Minibinder design against an ArsR family regulator from Ferrovibrio

The site on this ArsR family transcriptional regulator posed a problem of mixed chemistry. Leucines, valines and alanines lay among acidic and basic side chains, spread over helices, strands and loops. A binder had to cover nonpolar surface without cutting charged groups off from both water and a partner. All structures and binding outcomes here were computed, and none was measured.

Target sequence: MSSFDQTIAEHRRLAILRVLTKAPGHSANCSLLTDATNHLGVAGTRDQVRGDMRWLSDQGLVTLEELRHLLVARITQAGVDVAGGLSRRDGVKKPSPADSL

Starting binder, 89 residues: MSRRERRRRIRRILRILRRLYEFLERQRESLDEESLEEIDFSEFIEDDDSEEFRDELEDNLEMLVYWQSRGNGDFSEFSSFFTEIFLSD

Predicted starting complex, target first:
């Protein structure tokens, strides 16, 4: 993965976490997350978003559930803390005011 | 797709989801996974609508049902979230 691709993935992971913090029940499926992150200007295919969701789960920042054909993520408290800048995780962009929804 | 076209699509999705939600609530049916399979979107889908639009609508309805089945929200919360993410300037 190129340095540019890694940087985009770090932005996308932060965007995913921030969308989840605003979602009802702090959860969303991969279709909604893909649409939301691309709308917010962070490029990503459905497969890339699914990969980020799994990566975030491996880090304990979300939990995952498969529902029919869609992957659903729910943000954990650790994920909320990272999204808000209260803690850091290598692989997730550090939030700034410009990253706010 | 342009930002303006995307916003129009999102607003249309929300209108359709609201009507489907109100229809199911009026019929006193629970919104669950079995109800999703019984929903006929043909009343809301035009012949020139893409397969991509149909898939997007179904994915959002499935998410709405998921949220309600878990006690996590209702349509007004869903609509507010969609508006904040997709329709705010």
């Amino acid at each position: 993965m190129s340095s540019f691709d890694q940087t985009i993935a770090e932005h996308r992971r932060l965007a995913i976490l921030r969308v989840l913090t605003k979602a009802p029940g702090h959860s969303a499926n991969c279709s909604l997350l893909t649409d939301a992150t691309n709308h917010l200007g962070v490029a990503g295919t459905r497969d890339q978003v699914r990969g980020d969701m799994r990566w975030l789960s491996d880090q304990g920042l979300v939990t995952l559930e498969e529902l029919r054909h869609l992957l659903v993520a729910r943000i954990t408290q650790a994920g909320v803390d990272v999204a808000g800048g209260l803690s850091r995780r290598d692989g997730v962009k550090k939030p700034s005011p410009a990253d706010s929804l | 797709m342009s930002r303006r076209e995307r916003r129009r699509r999102i607003r249309r999705i929300l209108r359709i989801l609201r009507r489907l939600y109100e229809f199911l609530e009026r019929q006193r049916e629970s919104l669950d996974e079995e109800s999703l399979e019984e929903i006929d979107f043909s009343e809301f889908i035009e012949d020139d609508d893409s397969e991509e639009f149909r898939d997007e609508l179904e994915d959002n309805l499935e998410m709405l049902v998921y949220w309600q089945s878990r006690g996590n929200g209702d349509f007004s919360e869903f609509s507010s979230f969609f508006t904040e993410i997709f329709l705010s300037d």

The starting binder met the target mainly through its helices 3 and 4. A script chose the changes, making each variant from the running best, against which it was then compared. All changes refer to binder residues.

Variant 1. The E62F/F81L form of the binder was predicted to grip the target less tightly. In helix 3, the binder's E62 had formed a salt bridge with target R68, which phenylalanine exchanged for packing against target R68 and L70. In helix 4, F81 had covered target V19, K22, A23, P24 and L32. The smaller leucine no longer reached V19 or L32, although the binder's I85 picked up V19. Either the lost charge pair or the thinner coverage could have been responsible. The starting design remained the running best.

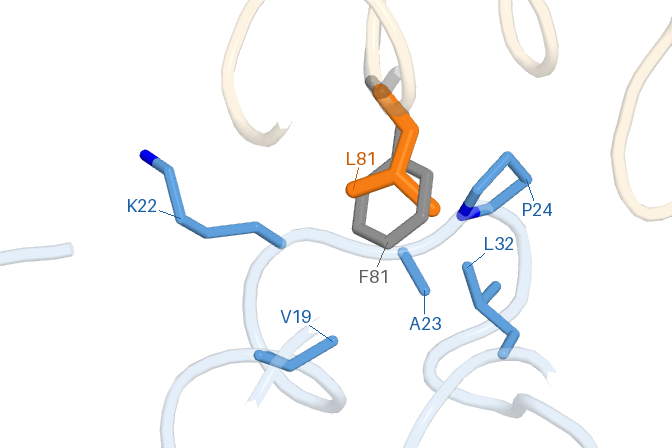
F81L, with the old side chain in gray, the new one in orange and target V19, K22, A23, P24 and L32 in blue. In every panel, a dashed line is a polar contact in that particular model; a bond that most other predictions lack is treated as absent in the text.

Variant 2. Per the run, M63F/W67N appeared to be neutral for predicted binding. Both positions lay in helix 3. Asparagine kept the tryptophan's hydrogen bond to target S27, but gave up its bonds to the target backbone and its packing on target P24, S27 and L32. The new F63 held on to target A28 and touched L32 in place of N29. One ring may have made up for the loss of the other, but neither change was tested alone, and neither was kept.

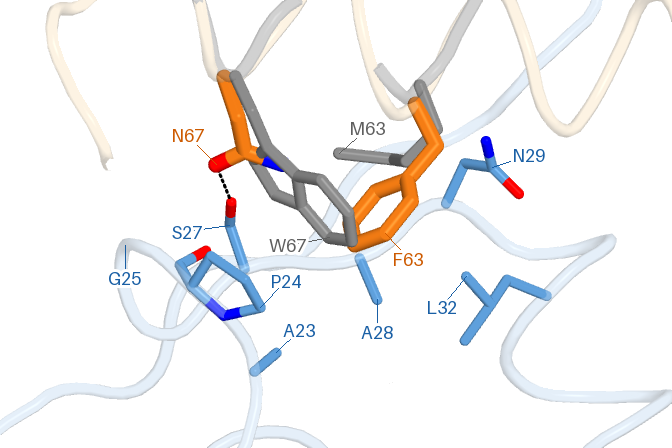
M63F/W67N beside target P24, G25, S27, A28, N29 and L32.

Variant 3. In this binder, N72E was predicted to boost binding. Position 72, in the loop between helices 3 and 4, had rested against target G25. Glutamate preserved that contact and added a salt bridge to target R74, which also gained a hydrogen bond from the binder's Y66. Giving this arginine an acidic partner probably accounted for the improvement, even though the binder's R70 now sat near the same positive charge. N72E was carried forward into the new running best.

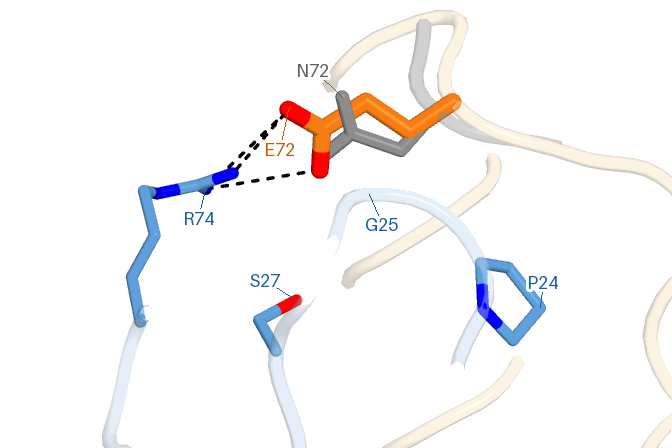
N72E with target P24, G25, S27 and R74.

Variant 4. The F81Y/F82D form was predicted to hold the target far less tightly. Both original phenylalanines in helix 4 had touched target L32, with F81 also spanning target V19 through P24. The model could not place this variant on the target with any confidence, so its contacts were unknown. A carboxylate beside a leucine would plausibly be costly to bury, but the added hydroxyl at position 81 could also have contributed. The pair was discarded.

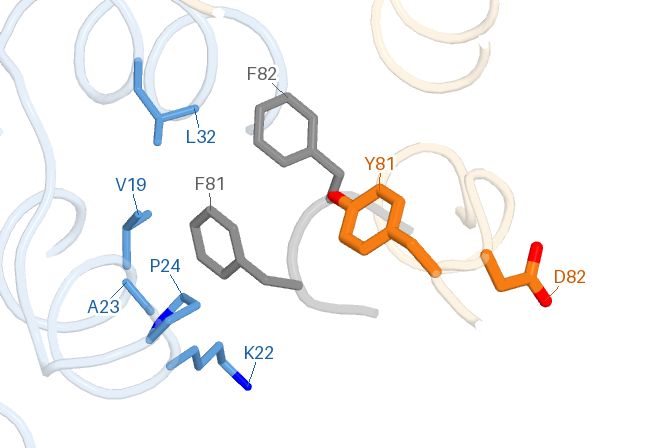
F81Y/F82D laid onto the earlier design's pose, near target V19, K22, A23, P24 and L32.

Variant 5. Per the run, D59S/Y66N appeared to compromise predicted binding severely. In helix 3, the binder's D59 had hydrogen-bonded to target N29, S31 and H69, packed on target S31 and L70, and paired with target R46. Serine retained only the bonds to N29 and S31. The binder's Y66 had bonded to target E65 and R74 while lying against target L67 and V72, whereas asparagine touched only L67. Both replacements seemed too small to sustain these networks, and serine also lacked the charge. The running best stood.

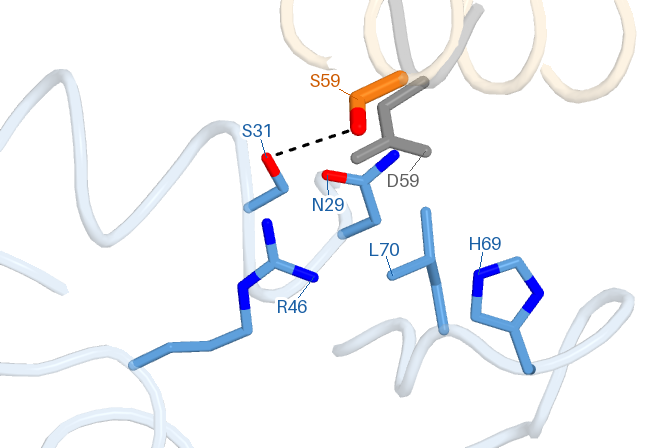
D59S among target N29, S31, R46, H69 and L70.

Variant 6. In this binder, E33Q/F81S sharply reduced computed binding. E33, in helix 2, had leaned on target R68, while glutamine found no lasting contact. Serine at binder position 81 bonded to the backbone of target K22 and still touched A23 and P24, but left V19 and L32. The binder's W67 also lost its bonds to the target backbone, and its Y66 lost the bond to target R74. A small polar group was probably a poor substitute for the ring, though E33Q may have shared the blame. Neither change was kept.

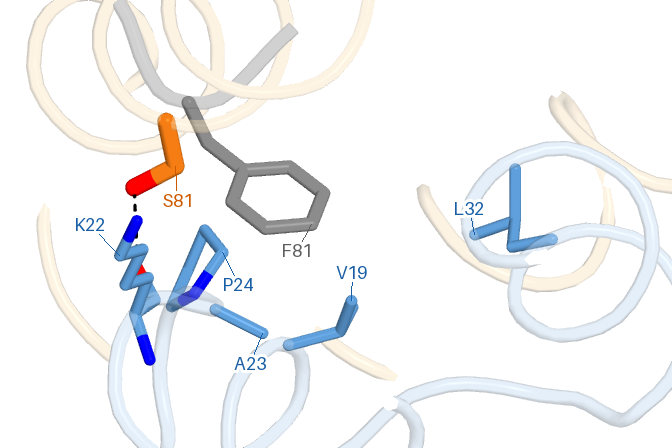
F81S facing target V19, K22, A23, P24 and L32.

Variant 7. The I85Q/F86N form was expected to grip the target less tightly. Toward the end of helix 4, glutamine maintained the isoleucine's contact with target A36. The binder's F86 had lain across target L32, D35, A36 and H39, with a backbone hydrogen bond to H39, but asparagine only grazed D35 and H39. The binder's W67 also left target L32 as its M63 moved in. Amides apparently covered this stretch of target helix less well than nonpolar side chains, and the variant was set aside.

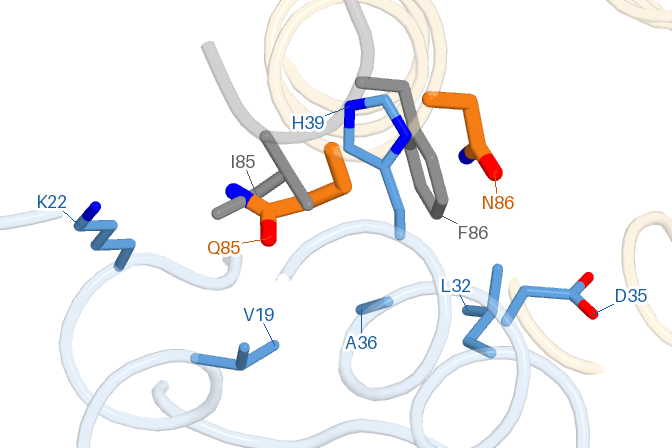
I85Q/F86N against target L32, D35, A36 and H39.

Variant 8. Per the run, E62I/E84L appeared to boost predicted binding. Isoleucine in helix 3 gave up the salt bridge to target R68 and packed against target L67, R68 and L70. Leucine in helix 4 likewise gave up a salt bridge to target K22 while staying in contact with it. Exposed charge pairs often contribute little because water competes for them, and arginine and lysine have hydrocarbon stems that suit aliphatic neighbors. That may explain the gain, although the share of each change was unresolved. Both entered the running best.

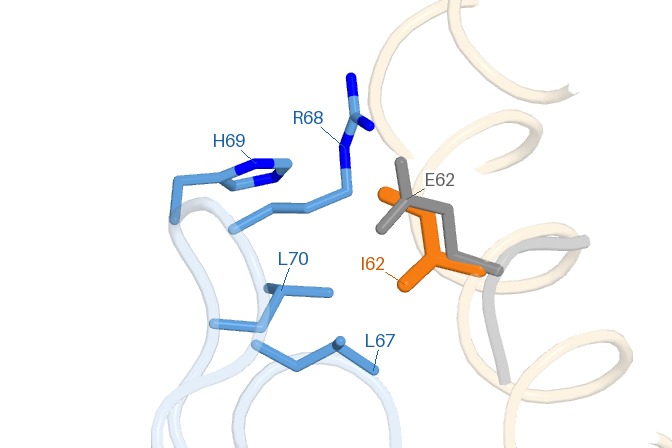
E62I next to target L67, R68, H69 and L70.

Variant 9. In this binder, R3W/M63V was predicted to reduce binding greatly. Tryptophan in helix 1 packed on target H39, as the arginine had. In helix 3, methionine had touched target A28 and N29, whereas the shorter, branched valine reached only N29. Valine is also less comfortable in a helix, but the modest shift in contacts did not explain so large a drop. Both changes were dropped.

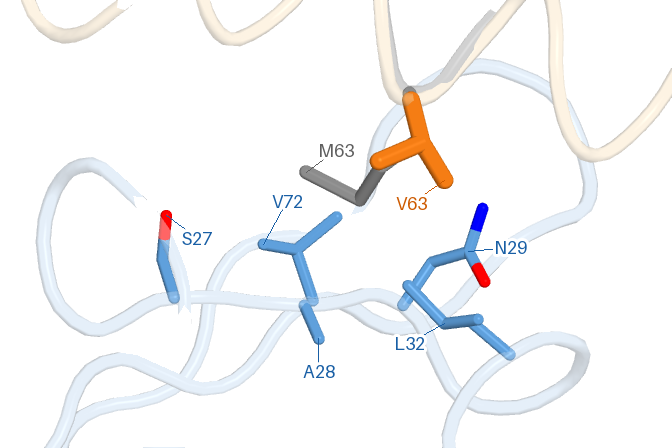
M63V near target S27, A28, N29, L32 and V72.

Variant 10. The E56I/F81M form was predicted to bind far less tightly. Isoleucine in helix 3 removed a negative charge near target D35 but made no stable contact. Of the patch that the binder's F81 had covered, methionine touched only target A23. The binder's W67 and F82 also came away from target L32, and its F86 from target A36. A flexible chain may have failed to organize this region as the rigid ring did, though E56I was present too. The running best was unchanged.

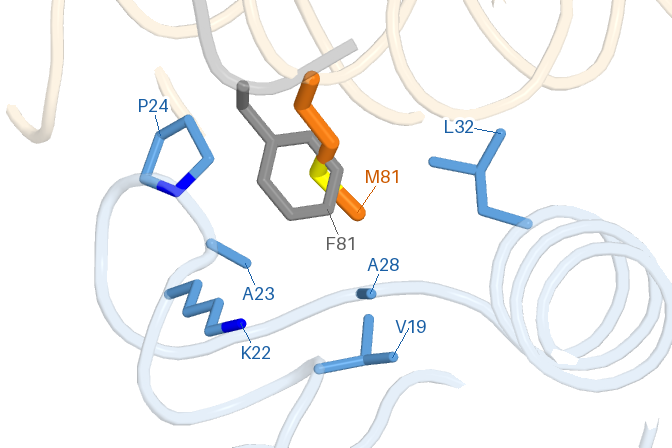
F81M with target V19, K22, A23, P24, A28 and L32.

Variant 11. Per the run, F81A appeared to compromise predicted binding heavily. Alanine retained contact with target P24 alone, leaving V19, K22, A23 and L32, and the binder's I85 slipped off target A36. As a lone change, it pinned the loss on position 81. The ring probably both buried nonpolar target surface and helped seat the rest of helix 4. F81 was retained.

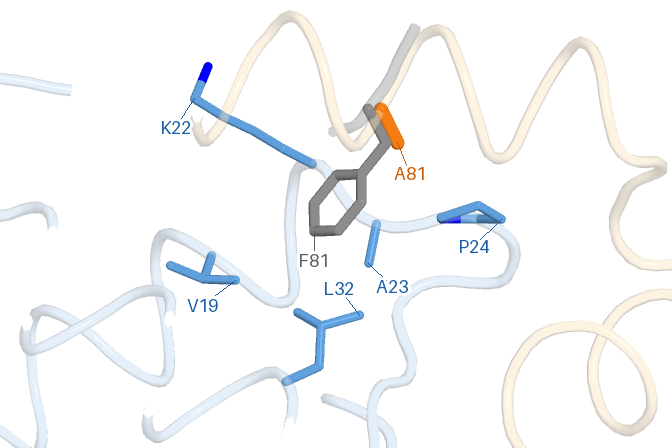
F81A opposite target V19, K22, A23, P24 and L32.

Variant 12. In this binder, I62Y/F81Y markedly reduced modelled binding. Tyrosine at binder position 62 packed on and hydrogen-bonded to target R68, but abandoned target L67 and L70. Tyrosine at position 81 kept most of the phenylalanine's contacts except target L32, which the binder's W67 and F86 also lost. The binder's D59 lost its bond to target H69. Both changes thus withdrew packing from target leucines, a likely cost that could not be assigned to either alone. Neither was adopted.

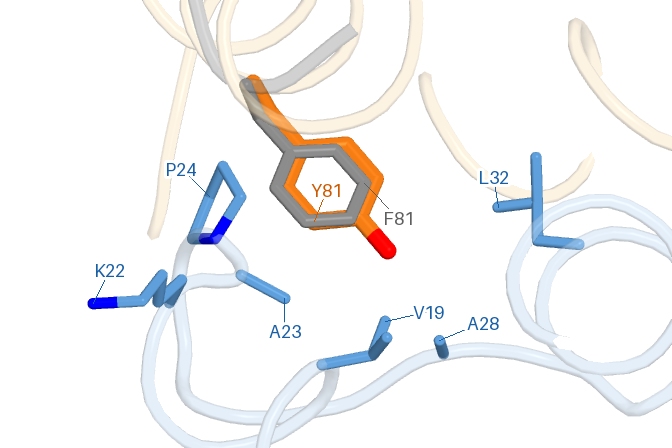
F81Y beside target V19, K22, A23, P24, A28 and L32.

Variant 13. The D59H/R70Y form was computed to grip the target much less tightly. Histidine still packed on target S31 and L70, but lost all the aspartate's hydrogen bonds and its salt bridge to target R46. Tyrosine at binder position 70, also in helix 3, removed the positive charge near target R74 without finding a partner. Together with variant 5, this suggested that the small carboxylate at position 59 mattered, though it was never changed alone. The running best stood.

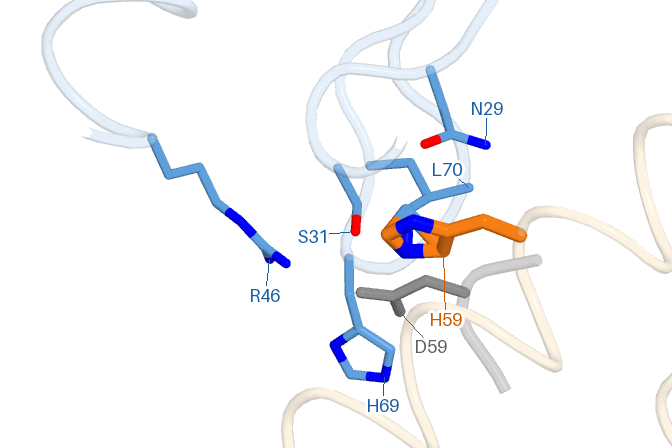
D59H among target N29, S31, R46, H69 and L70.

Variant 14. Per the run, E56I appeared to compromise predicted binding. The binder's E56 had sat close to target D35, so removing its charge might have been expected to help. Isoleucine only brushed D35, while the binder's F82 lost target L32 and its M63 gained target S27. These shifts offered no clear explanation. The loss was smaller than in variant 10, implying that F81M had added its own cost there. E56 was kept.

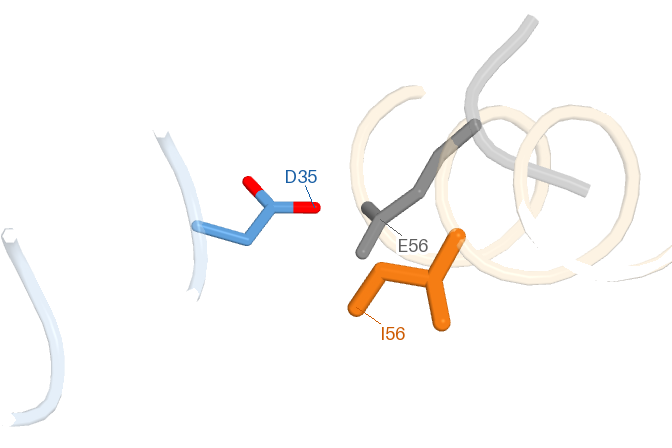
E56I near target D35.

Variant 15. In this binder, E33L/F78L was predicted to boost binding. In helix 2, E33 had touched target L67 in the running best, and leucine extended that packing to target R68. In helix 4, position 78 made only glancing contact with target P24 before and after, while the binder's E77 settled against that proline. Better nonpolar coverage of target L67 and R68 was a plausible reason, but F78L may have helped indirectly. Both changes joined the running best.

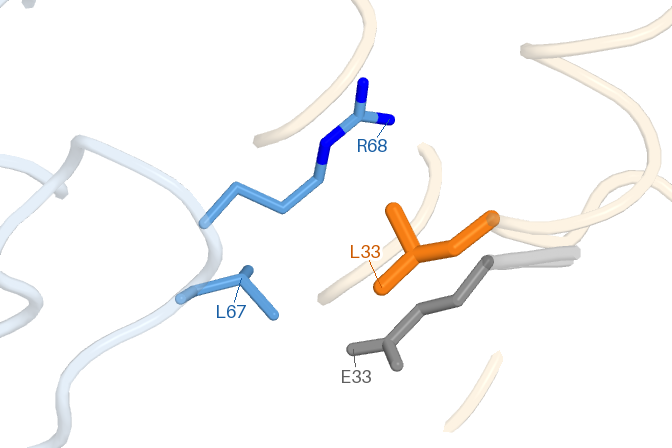
E33L against target L67 and R68.

Variant 16. The E25Y/E56F form was predicted to grip the target far less tightly. Binder position 25, in helix 1, had no persistent target contact with either side chain. Phenylalanine at position 56 packed against target D35, possibly shielding that carboxylate from water without offering it a partner. The binder's R3 lost its packing and hydrogen bond at target H39. New contacts, from the binder's M63 to target S27 and V72 and from its L84 to target L101, evidently did not compensate. Neither change was kept.

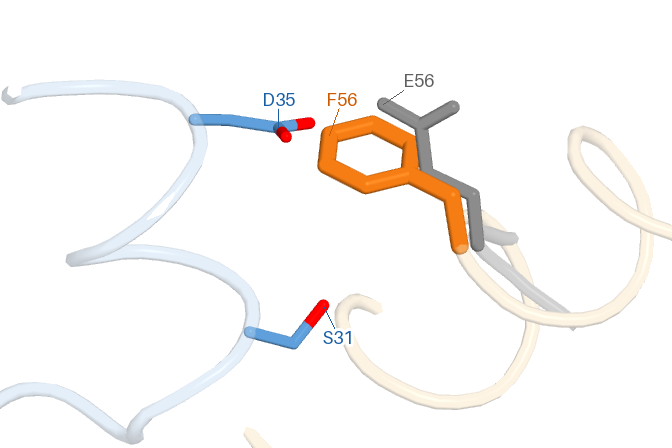
E56F with target S31 and D35.

The best design overall was variant 15, which carried E33L/E62I/N72E/F78L/E84L. It had a confidently modelled interface and was predicted to bind far better than the starting design.

Final binder: MSRRERRRRIRRILRILRRLYEFLERQRESLDLESLEEIDFSEFIEDDDSEEFRDELEDNLIMLVYWQSRGEGDFSELSSFFTLIFLSD

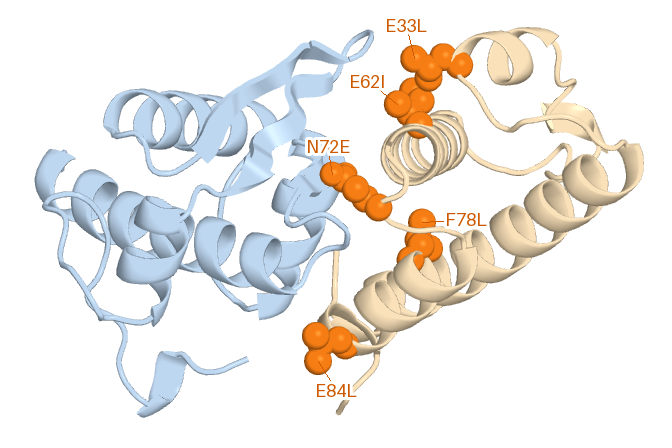
The whole final complex, with the target in pale blue, the binder in pale orange and side chains that differ from the start as orange spheres.

The predictions favored a binder that covered the nonpolar patch around target V19, A23, P24 and L32 with phenylalanine at position 81, supported by nonpolar F82, I85 and F86. Every variant that replaced F81 fared worse, although only alanine was tested alone. They also favored aliphatic side chains at binder positions 33 and 62, against target L67, R68 and L70, and leucine at 84 beside target K22, each introduced as part of a pair. Binder positions 63 and 67 tolerated a joint exchange in which one of them remained aromatic.

Among polar contacts, the predictions favored glutamate at binder position 72 for target R74, aspartate at 59 for target R46 and its neighbors, and tyrosine at 66 between target E65 and R74. They argued against small or polar replacements along the contact face of helix 4, against uncovering target L32, and against hydrophobic residues at binder position 56, even though the glutamate there sat near the like charge of target D35.